Fitting an antibody to a TfoX N-terminal domain-containing protein

A surface that mixes hydrophobic side chains with charged loops poses two chemical problems at once. A binder must cover the nonpolar groups while supplying partners for the polar groups it removes from water. Here that surface belongs to a TfoX N-terminal domain-containing protein from Alphaproteobacteria, and the binder is an antibody Fv. All structures and binding effects described are computed predictions, not measurements.

Target sequence: MGHDPKELQTVMAAACPPDLELGFRPMFGGIMGYAAGQAFASLSNVGLALKMTGADHAAMRAVPDVRPLRYEPDDPPSKSYLLVPDAMLSDRDSLRSWIARSAAGLKPTTRTPRKKLSEGK

Starting Fv: VH: EVQLVQSGAEVKKPGASVKVSCKASGYTFTNFYIHWVRQAPGQGLEWIGGINAGSGKPIYRRKFQGRVTMTADTSTSTVYMELSSLRSEDTAVYYCARLYEGAFGYWGQGTLVTVSS VL: DVQVTQSPSSLSASVGDRVTITCRSSQSDPDGFDNNLLSWYLHKPGKAPQLLIYEVSDRLSGVPDRFSGSGSGTDFTLTISSLQPEDFATYYCMQIDGNLVTFGQGTKVEIK

Predicted structure:
Amino acid sequence: MGHDPKELQTVMAAACPPDLELGFRPMFGGIMGYAAGQAFASLSNVGLALKMTGADHAAMRAVPDVRPLRYEPDDPPSKSYLLVPDAMLSDRDSLRSWIARSAAGLKPTTRTPRKKLSEGK
Amino acid sequence: EVQLVQSGAEVKKPGASVKVSCKASGYTFTNFYIHWVRQAPGQGLEWIGGINAGSGKPIYRRKFQGRVTMTADTSTSTVYMELSSLRSEDTAVYYCARLYEGAFGYWGQGTLVTVSS
Amino acid sequence: DVQVTQSPSSLSASVGDRVTITCRSSQSDPDGFDNNLLSWYLHKPGKAPQLLIYEVSDRLSGVPDRFSGSGSGTDFTLTISSLQPEDFATYYCMQIDGNLVTFGQGTKVEIK
Repeated sequence: MGHDPKELQTVMAAACPPDLELGFRPMFGGIMGYAAGQAFASLSNVGLALKMTGADHAAMRAVPDVRPLRYEPDDPPSKSYLLVPDAMLSDRDSLRSWIARSAAGLKPTTRTPRKKLSEGK
Repeated sequence: EVQLVQSGAEVKKPGASVKVSCKASGYTFTNFYIHWVRQAPGQGLEWIGGINAGSGKPIYRRKFQGRVTMTADTSTSTVYMELSSLRSEDTAVYYCARLYEGAFGYWGQGTLVTVSS
Repeated sequence: DVQVTQSPSSLSASVGDRVTITCRSSQSDPDGFDNNLLSWYLHKPGKAPQLLIYEVSDRLSGVPDRFSGSGSGTDFTLTISSLQPEDFATYYCMQIDGNLVTFGQGTKVEIK
């Protein structure tokens, strides 16, 4: 285990689908990844985990060595976050596909972006 | 089983300091922050700050900056919160807590600190 | 700084009633983020707070299914579908935004 959250951030950003805007925020020793303002990725010493819902959760669980996110053995496993295996971290095309599927499962924002025009700014 | 066990109740005079301990067990102490939350009588829950138990680096809520010091002792898996220049409004129950899934899933039993003349 | 406002401050209800408590985040960016790191707690005098709901809608193991959470954007709701005698308590929402933790001011639920 022993992953570095900043190294995971670099790997995730490099794999990111070109049309997806990623955001990252530090959170008490880890990094949370955001798409459209919604948290969907956990970057920690245990690895990179993606929030998966519905059929995509089941599909990702079927990938070898994928398991629910768990920060400690005695914590309950995450209901939605699935830990990306090391082999997938090295497989950019596979990782990109799962990032896209994770983000597609997020709820659409109900707010209209206010900034739709100010050029220069 | 995750457990956070705090030191006993304290009675202090205004102007003094208090140091409350929180001993953690059942998980990898150095992998988590320990947070401190208090509740004064008739008031809501108030986050004070937290400390990275591994690095010893604290983050304090701005209101408490300058009066609070948090430390961690990895040899005993214990964090300490010290609050100085005590006032009567610092009378509260002080809790330590650890995160689970972006929420405080684990809490200490609480430590009553009473500040009175 | 993020502010989190709960409504109502207190309420009285009978056993069996449906109770709704709301929580509004003042998120500083109005073009904003739907921050889903929001949780709900039950707090009784003399006891530590208890986590009920995390990540807006996920119930902690052992929490009865009469408790449910919903919401998005800046507006979040805790619902108790059929209030029980043991549910009289003060309820708090809490949001994490980066390295900042903010509690709502609390909602006291009194059973008639």

Heavy and light chain residues carry the prefixes H: and L: and are numbered sequentially along each chain; target residues have no prefix. Each mutant is built from, and compared with, the parent sequence, meaning the best design so far.

The first mutant combines H:Tyr33→Met and L:Phe33→Met, whose original rings rest against Phe28 and Gly37, respectively. Applied to the parent sequence, the pair is predicted to disfavor binding strongly. No reliable bound arrangement emerges. Flexible methionine may substitute poorly for a flat ring at either site.

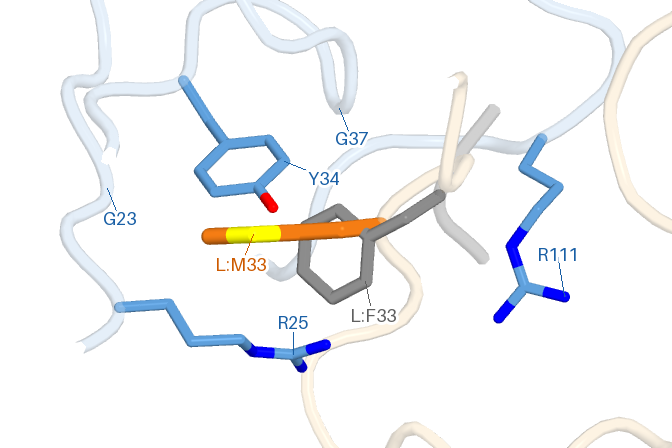
L:Phe33→Met near Arg25, Tyr34 and Gly37, with the old side chain gray, the new one orange and target residues blue. Each close-up shows one of several predicted models, with close polar atoms joined by dashes; a bond that most other predictions lack is treated as absent in the text.

H:Tyr33→Val changes the same neighbor of Phe28, while L:Asp31→Glu lengthens an acid that grazes Lys115. Relative to the parent sequence, they make the Fv a much poorer predicted binder. Its placement is again uncertain, and valine may be too short to cover Phe28 as tyrosine does.

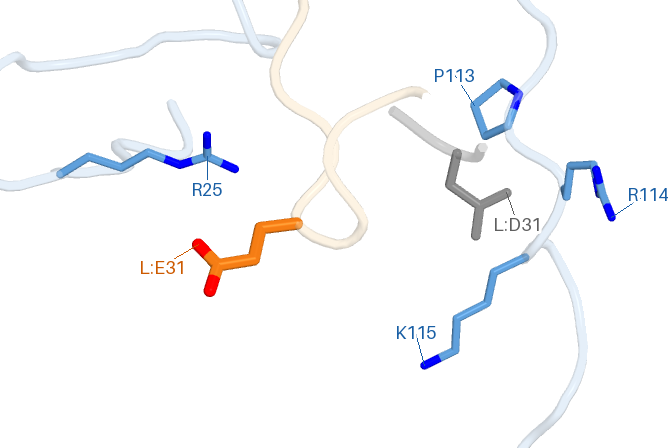
L:Asp31→Glu, laid onto the parent's pose, near Arg25, Arg114 and Lys115.

L:Asp31→Glu next accompanies H:Phe32→Tyr, at a ring lying against Tyr71 and Glu72, and H:Ile59→Thr, at a contact with Phe28. Modelled with the target, this mutant seems a far weaker binder. H:Tyr32 adds a hydrogen bond to Glu72 and L:Asp29 pairs with Arg25, but H:Thr59 loses Phe28 and H:Tyr100 loses its packing against Asp75. The lost packing may outweigh the polar gains.

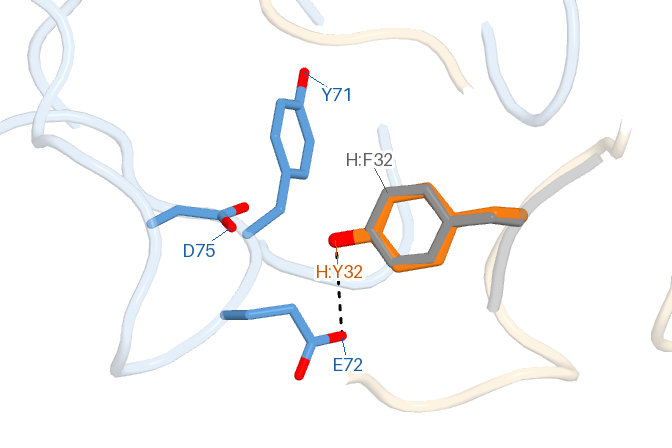
H:Phe32→Tyr beside Tyr71, Glu72 and Asp75.

Consider L:Pro30→Tyr, L:Tyr54→Trp and L:Asp97→Gln. The proline backbone hydrogen-bonds to Arg111, the framework tyrosine brushes Lys79, and the aspartate forms a salt bridge with Arg25. The prediction is a loss of binding. L:Tyr30 and L:Gln97 hold no lasting contact, and L:Trp54 only skims Pro76 and Pro77. Losing both polar links, along with the hydrogen bond from H:Tyr106 to Asp75, probably costs more than new packing by CDR-H3 repays.

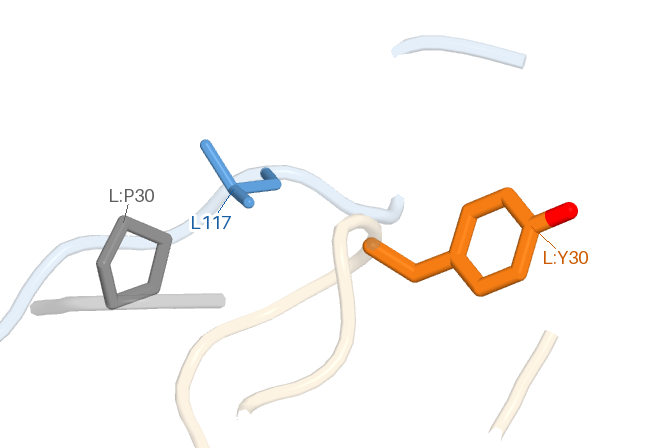
L:Pro30→Tyr near Leu117, with the parent laid onto the new pose.

H:Leu99→Asp alters a CDR-H3 contact with Phe28, and L:Asp31→Ser alters the faint one with Lys115. Together they heavily disfavor computed binding. The complex has no dependable pose, plausibly because a carboxylate beside Phe28 must shed water without gaining a partner.

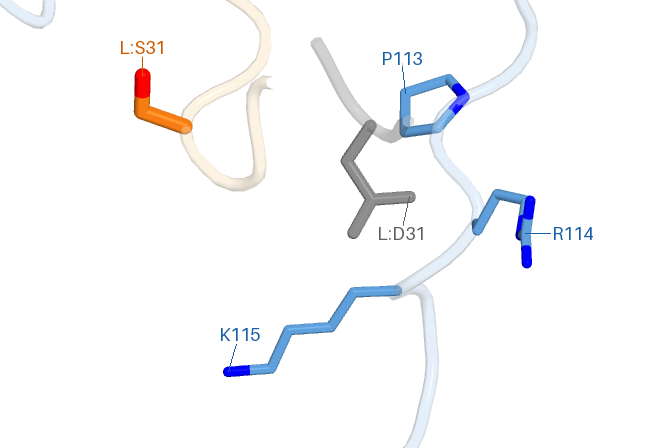
L:Asp31→Ser, laid onto the parent's pose, near Pro113, Arg114 and Lys115.

L:Asp31→Gln and L:Asp34→Gly remove two CDR-L1 acids, the first grazing Lys115 and the second Gly37 and Arg111. They make the Fv a better predicted binder, and both enter the parent sequence. L:Gln31 has no stable contact and L:Gly34 merely brushes Tyr34, but L:Asp29 gains a salt bridge with Arg25. Less crowded charge or a more flexible backbone may let the loop settle.

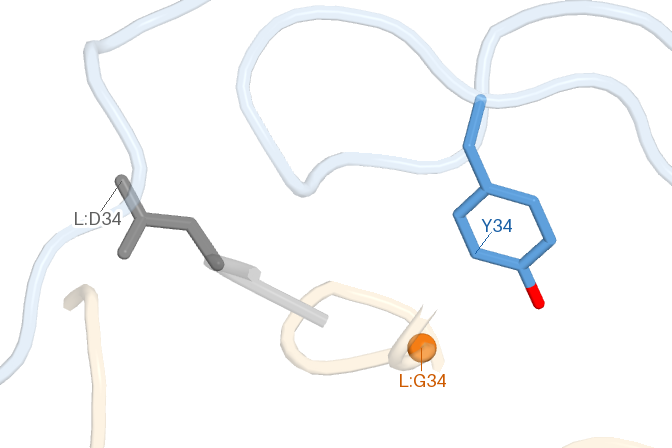
L:Asp34→Gly near Tyr34, with the previous parent laid onto the new pose.

The same two sparsely engaged positions now receive L:Gln31→Ser and L:Gly34→Val. In the modelled complex, this mutant appears to bind more weakly. Both new residues make only glancing contacts, and L:Asn36 no longer lies against Gln38 and Ala39. Branched valine may deny the loop a shape that glycine allows.

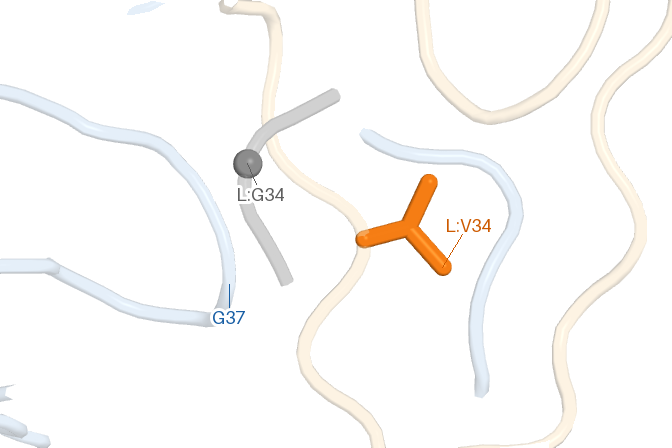
L:Gly34→Val near Gly37, with the parent laid onto the new pose.

L:Phe33→Gln replaces a ring that now only skims Arg25, Tyr34 and Gly37. The prediction is essentially no change in binding, and the parent sequence stands. Glutamine fits against Gly37 and Arg111, while the H:Glu1 backbone loses a hydrogen bond to Asp74. An aromatic ring seems dispensable here.

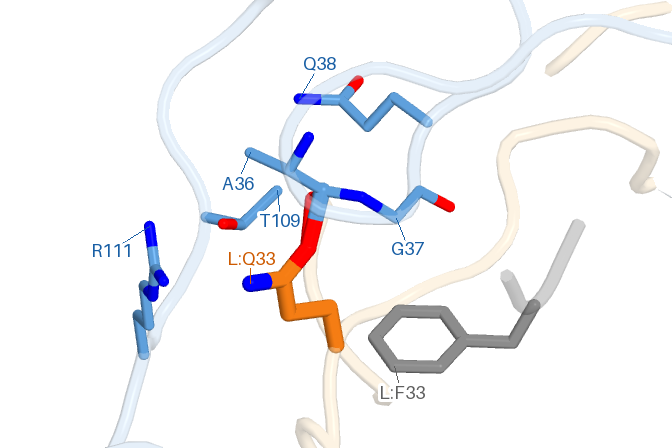
L:Phe33→Gln near Gly37, Gln38 and Arg111, with the parent laid onto the new pose.

H:Asn31→Ser shortens a residue at the fringe of Asn45 and Glu72, and L:Ile96→Val trims one set against Met27 and Phe28. Applied to the parent sequence, these replacements are predicted to disfavor binding. Serine makes no persistent contact, whereas valine keeps both partners. A looser fit is possible, but the contacts do not clearly explain the result.

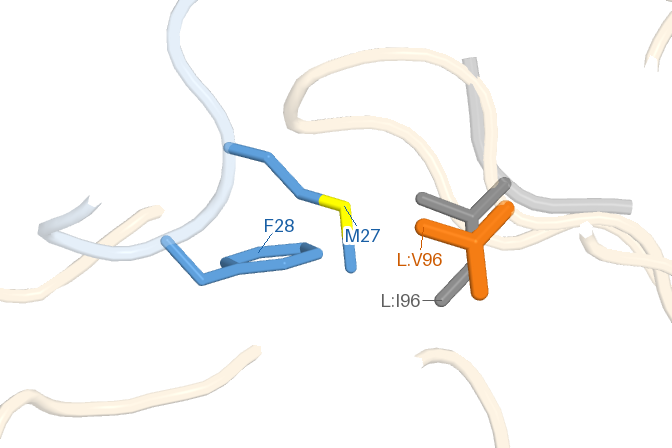
L:Ile96→Val beside Met27 and Phe28.

Another mutant joins H:Phe32→Tyr, beside Tyr71 and Glu72, to H:Tyr100→Met and L:Asn36→Met. H:Tyr100 covers Asp75 and Pro76, L:Asn36 covers Gln38 and Ala39, and they hydrogen-bond to the backbones of Pro76 and Ala39, respectively. Relative to the parent sequence, this is expected to be a much poorer binder. No convincing pose results, perhaps because methionine side chains cannot reproduce those bonds.

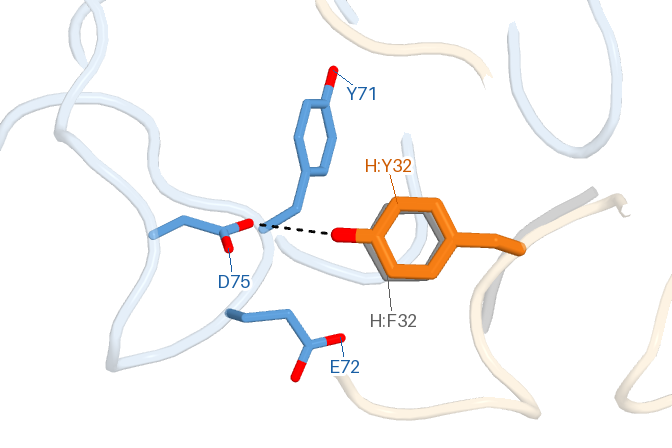
H:Phe32→Tyr with Tyr71, Glu72 and Asp75.

L:Phe33→Tyr and L:Gly34→Val change slight contacts around Tyr34, while L:Asn99→Asp changes a residue that leans on Phe28 and hydrogen-bonds to its backbone. The modelled mutant seems a weaker binder. L:Tyr33 packs more broadly and L:Val34 forms a backbone hydrogen bond with Gly37, but L:Asp99 keeps only its hydrogen bond. L:Asn36 and L:Leu37 also lose their packing against Ala39. Both mutants with L:Val34 thus loosen L:Asn36, which casts suspicion on valine, although the charge near Phe28 may contribute.

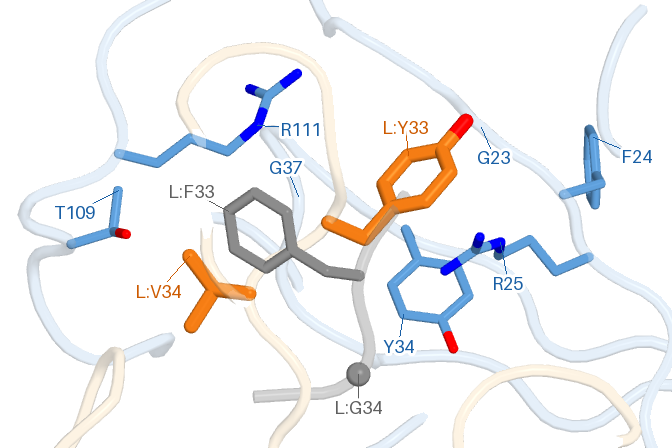
L:Phe33→Tyr and L:Gly34→Val near Arg25, Tyr34, Gly37 and Arg111.

H:Phe32→Lys replaces the ring against Tyr71 and Glu72, and H:Glu101→Lys replaces a hydrogen-bond partner of Ser78. The computed verdict is a large loss of binding. With no trustworthy pose, the cause is uncertain, but positive charge near this acidic loop is apparently no substitute for specific contacts.

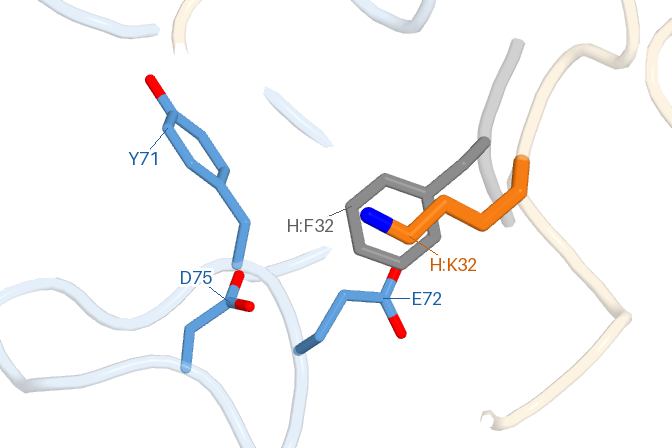
H:Phe32→Lys beside Tyr71, Glu72 and Asp75.

H:Asn31→Gln and L:Phe33→Tyr alter marginal contacts near Asn45 and Gly37, respectively, and L:Leu37→Asp alters packing against Ala39. In combination they disfavor predicted binding. Glutamine hydrogen-bonds to Asn45 and tyrosine rests on Arg25 and Gly37, but aspartate scarcely reaches Met32 and Ala39, and L:Glu55 loses its salt bridge with Lys51. Placing a charge against a nonpolar patch is a likely cost.

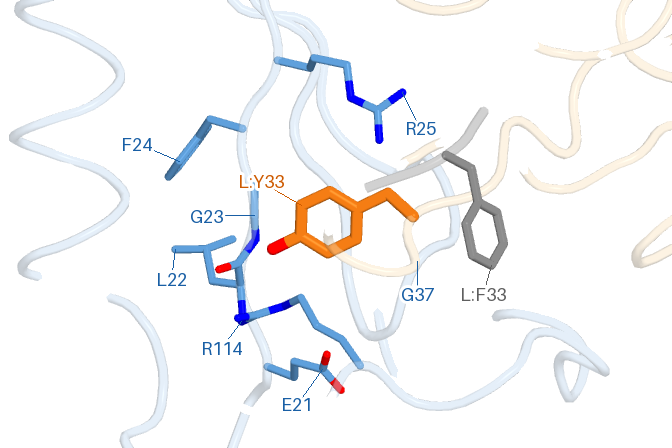
L:Phe33→Tyr near Gly23, Arg25 and Gly37.

H:Phe32→His puts a smaller, polar ring at the contact with Tyr71 and Glu72. It makes the Fv a better predicted binder and joins the parent sequence. Histidine gives up Tyr71 but both touches and hydrogen-bonds to Glu72, while the H:Glu1 backbone bond to Asp74 disappears. The new bond probably helps. Tyrosine can also make it, but appears only alongside other replacements that could mask a benefit.

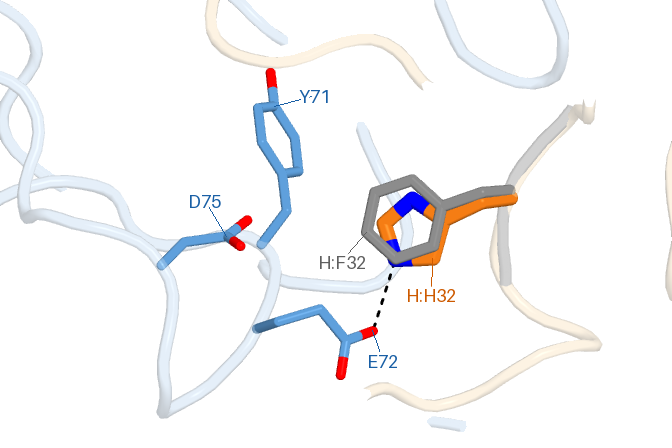
H:Phe32→His beside Tyr71, Glu72 and Asp75.

Now take L:Tyr54→Leu, L:Gly98→Asn and L:Val101→Ile. The tyrosine grazes Lys79, the glycine skims Pro26 through Phe28, and the valine abuts Phe28. Modelled with the target, the mutant seems a stronger binder, and all three are carried forward. Leucine has no lasting contact, asparagine rests on Pro26, and isoleucine retains Phe28. Elsewhere, L:Leu37 reaches Met32, and L:Glu55 gains packing and a hydrogen bond with Tyr81. A closer overall fit is likely, though no single replacement can take the credit.

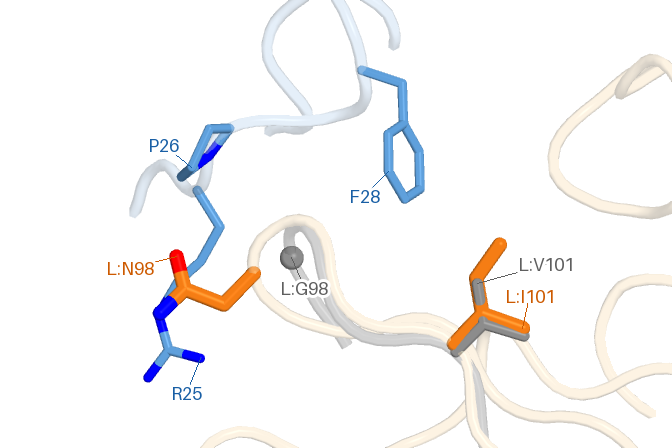
L:Gly98→Asn and L:Val101→Ile near Arg25, Pro26 and Phe28.

H:Tyr33→Ile and L:Phe33→Tyr change the rings against Phe28 and Gly37, while L:Glu55→Val removes the partner of Lys51 and Tyr81. The prediction is a large loss of binding. Isoleucine still meets Phe28 and tyrosine spreads over Arg25, Tyr34 and Gly37, but valine holds neither of the glutamate's partners. Those lost polar bonds probably matter, as may the missing heavy chain ring.

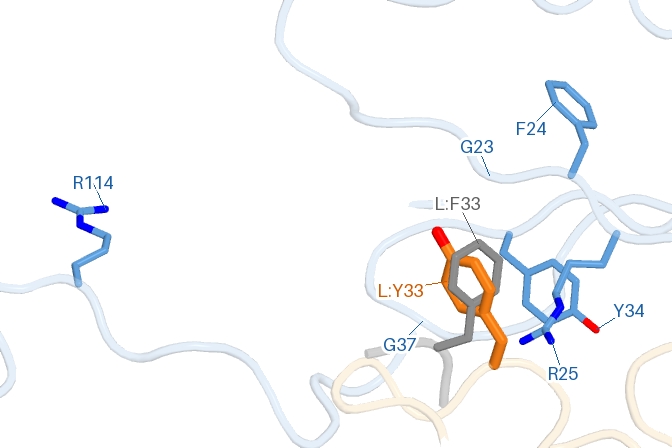
L:Phe33→Tyr near Arg25, Tyr34 and Gly37.

L:Ile101→Lys introduces a charge at a nonpolar contact with Phe28. Applied to the parent sequence, it is predicted to disfavor binding sharply. The Fv adopts a different pose, in which lysine forms a salt bridge with Glu72. This suggests that the pocket around Phe28 cannot accommodate a long, charged side chain.

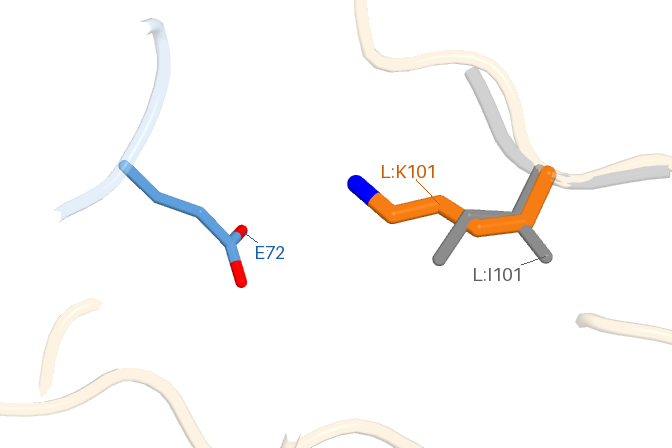
L:Ile101→Lys near Glu72, with the parent laid onto the new pose.

The best design overall carries H:Phe32→His, L:Asp31→Gln, L:Asp34→Gly, L:Tyr54→Leu, L:Gly98→Asn and L:Val101→Ile. It is predicted to bind far better than the starting Fv, and its interface is modelled with confidence.

Final Fv: VH: EVQLVQSGAEVKKPGASVKVSCKASGYTFTNHYIHWVRQAPGQGLEWIGGINAGSGKPIYRRKFQGRVTMTADTSTSTVYMELSSLRSEDTAVYYCARLYEGAFGYWGQGTLVTVSS VL: DVQVTQSPSSLSASVGDRVTITCRSSQSDPQGFGNNLLSWYLHKPGKAPQLLILEVSDRLSGVPDRFSGSGSGTDFTLTISSLQPEDFATYYCMQIDNNLITFGQGTKVEIK

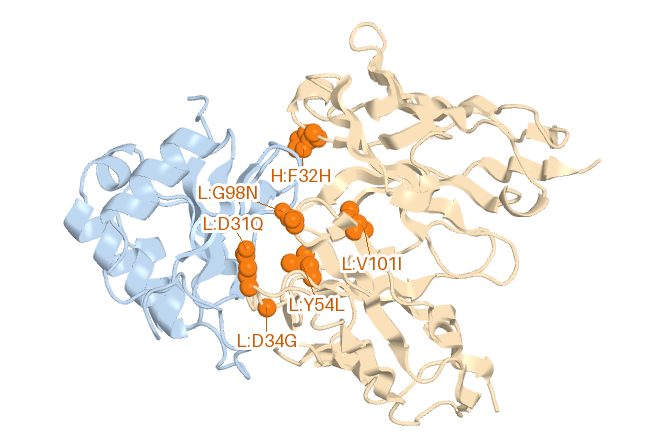
The whole final complex, with the target pale blue, the binder pale orange and side chains that differ from the start as orange spheres.

The predictions favor an uncharged, largely aromatic and aliphatic pocket for Phe28, built from H:Tyr33, H:His35, H:Trp47, H:Ile59, H:Leu99, L:Ile96 and L:Ile101. L:Asn98 and L:Asn99 line its edge, and hydrophobic L:Leu37 covers Met27, Met32 and Ala39.

Around this core they favor well-placed polar partners: H:Thr28 and H:His32 for Glu72, H:Arg98 and H:Tyr106 for Asp75, H:Glu101 for Ser78, L:Asp29 and L:Asp97 for Arg25, and L:Glu55 for Lys51 and Tyr81. H:Tyr100 and L:Asn36 supply hydrogen bonds to the target backbone. In CDR-L1, neutral L:Gln31 with flexible L:Gly34 is the preferred pairing, while L:Phe33 tolerates glutamine. The predictions argue against charging or shrinking the hydrophobic core, placing valine at L:Gly34, and trading established salt bridges for peripheral packing.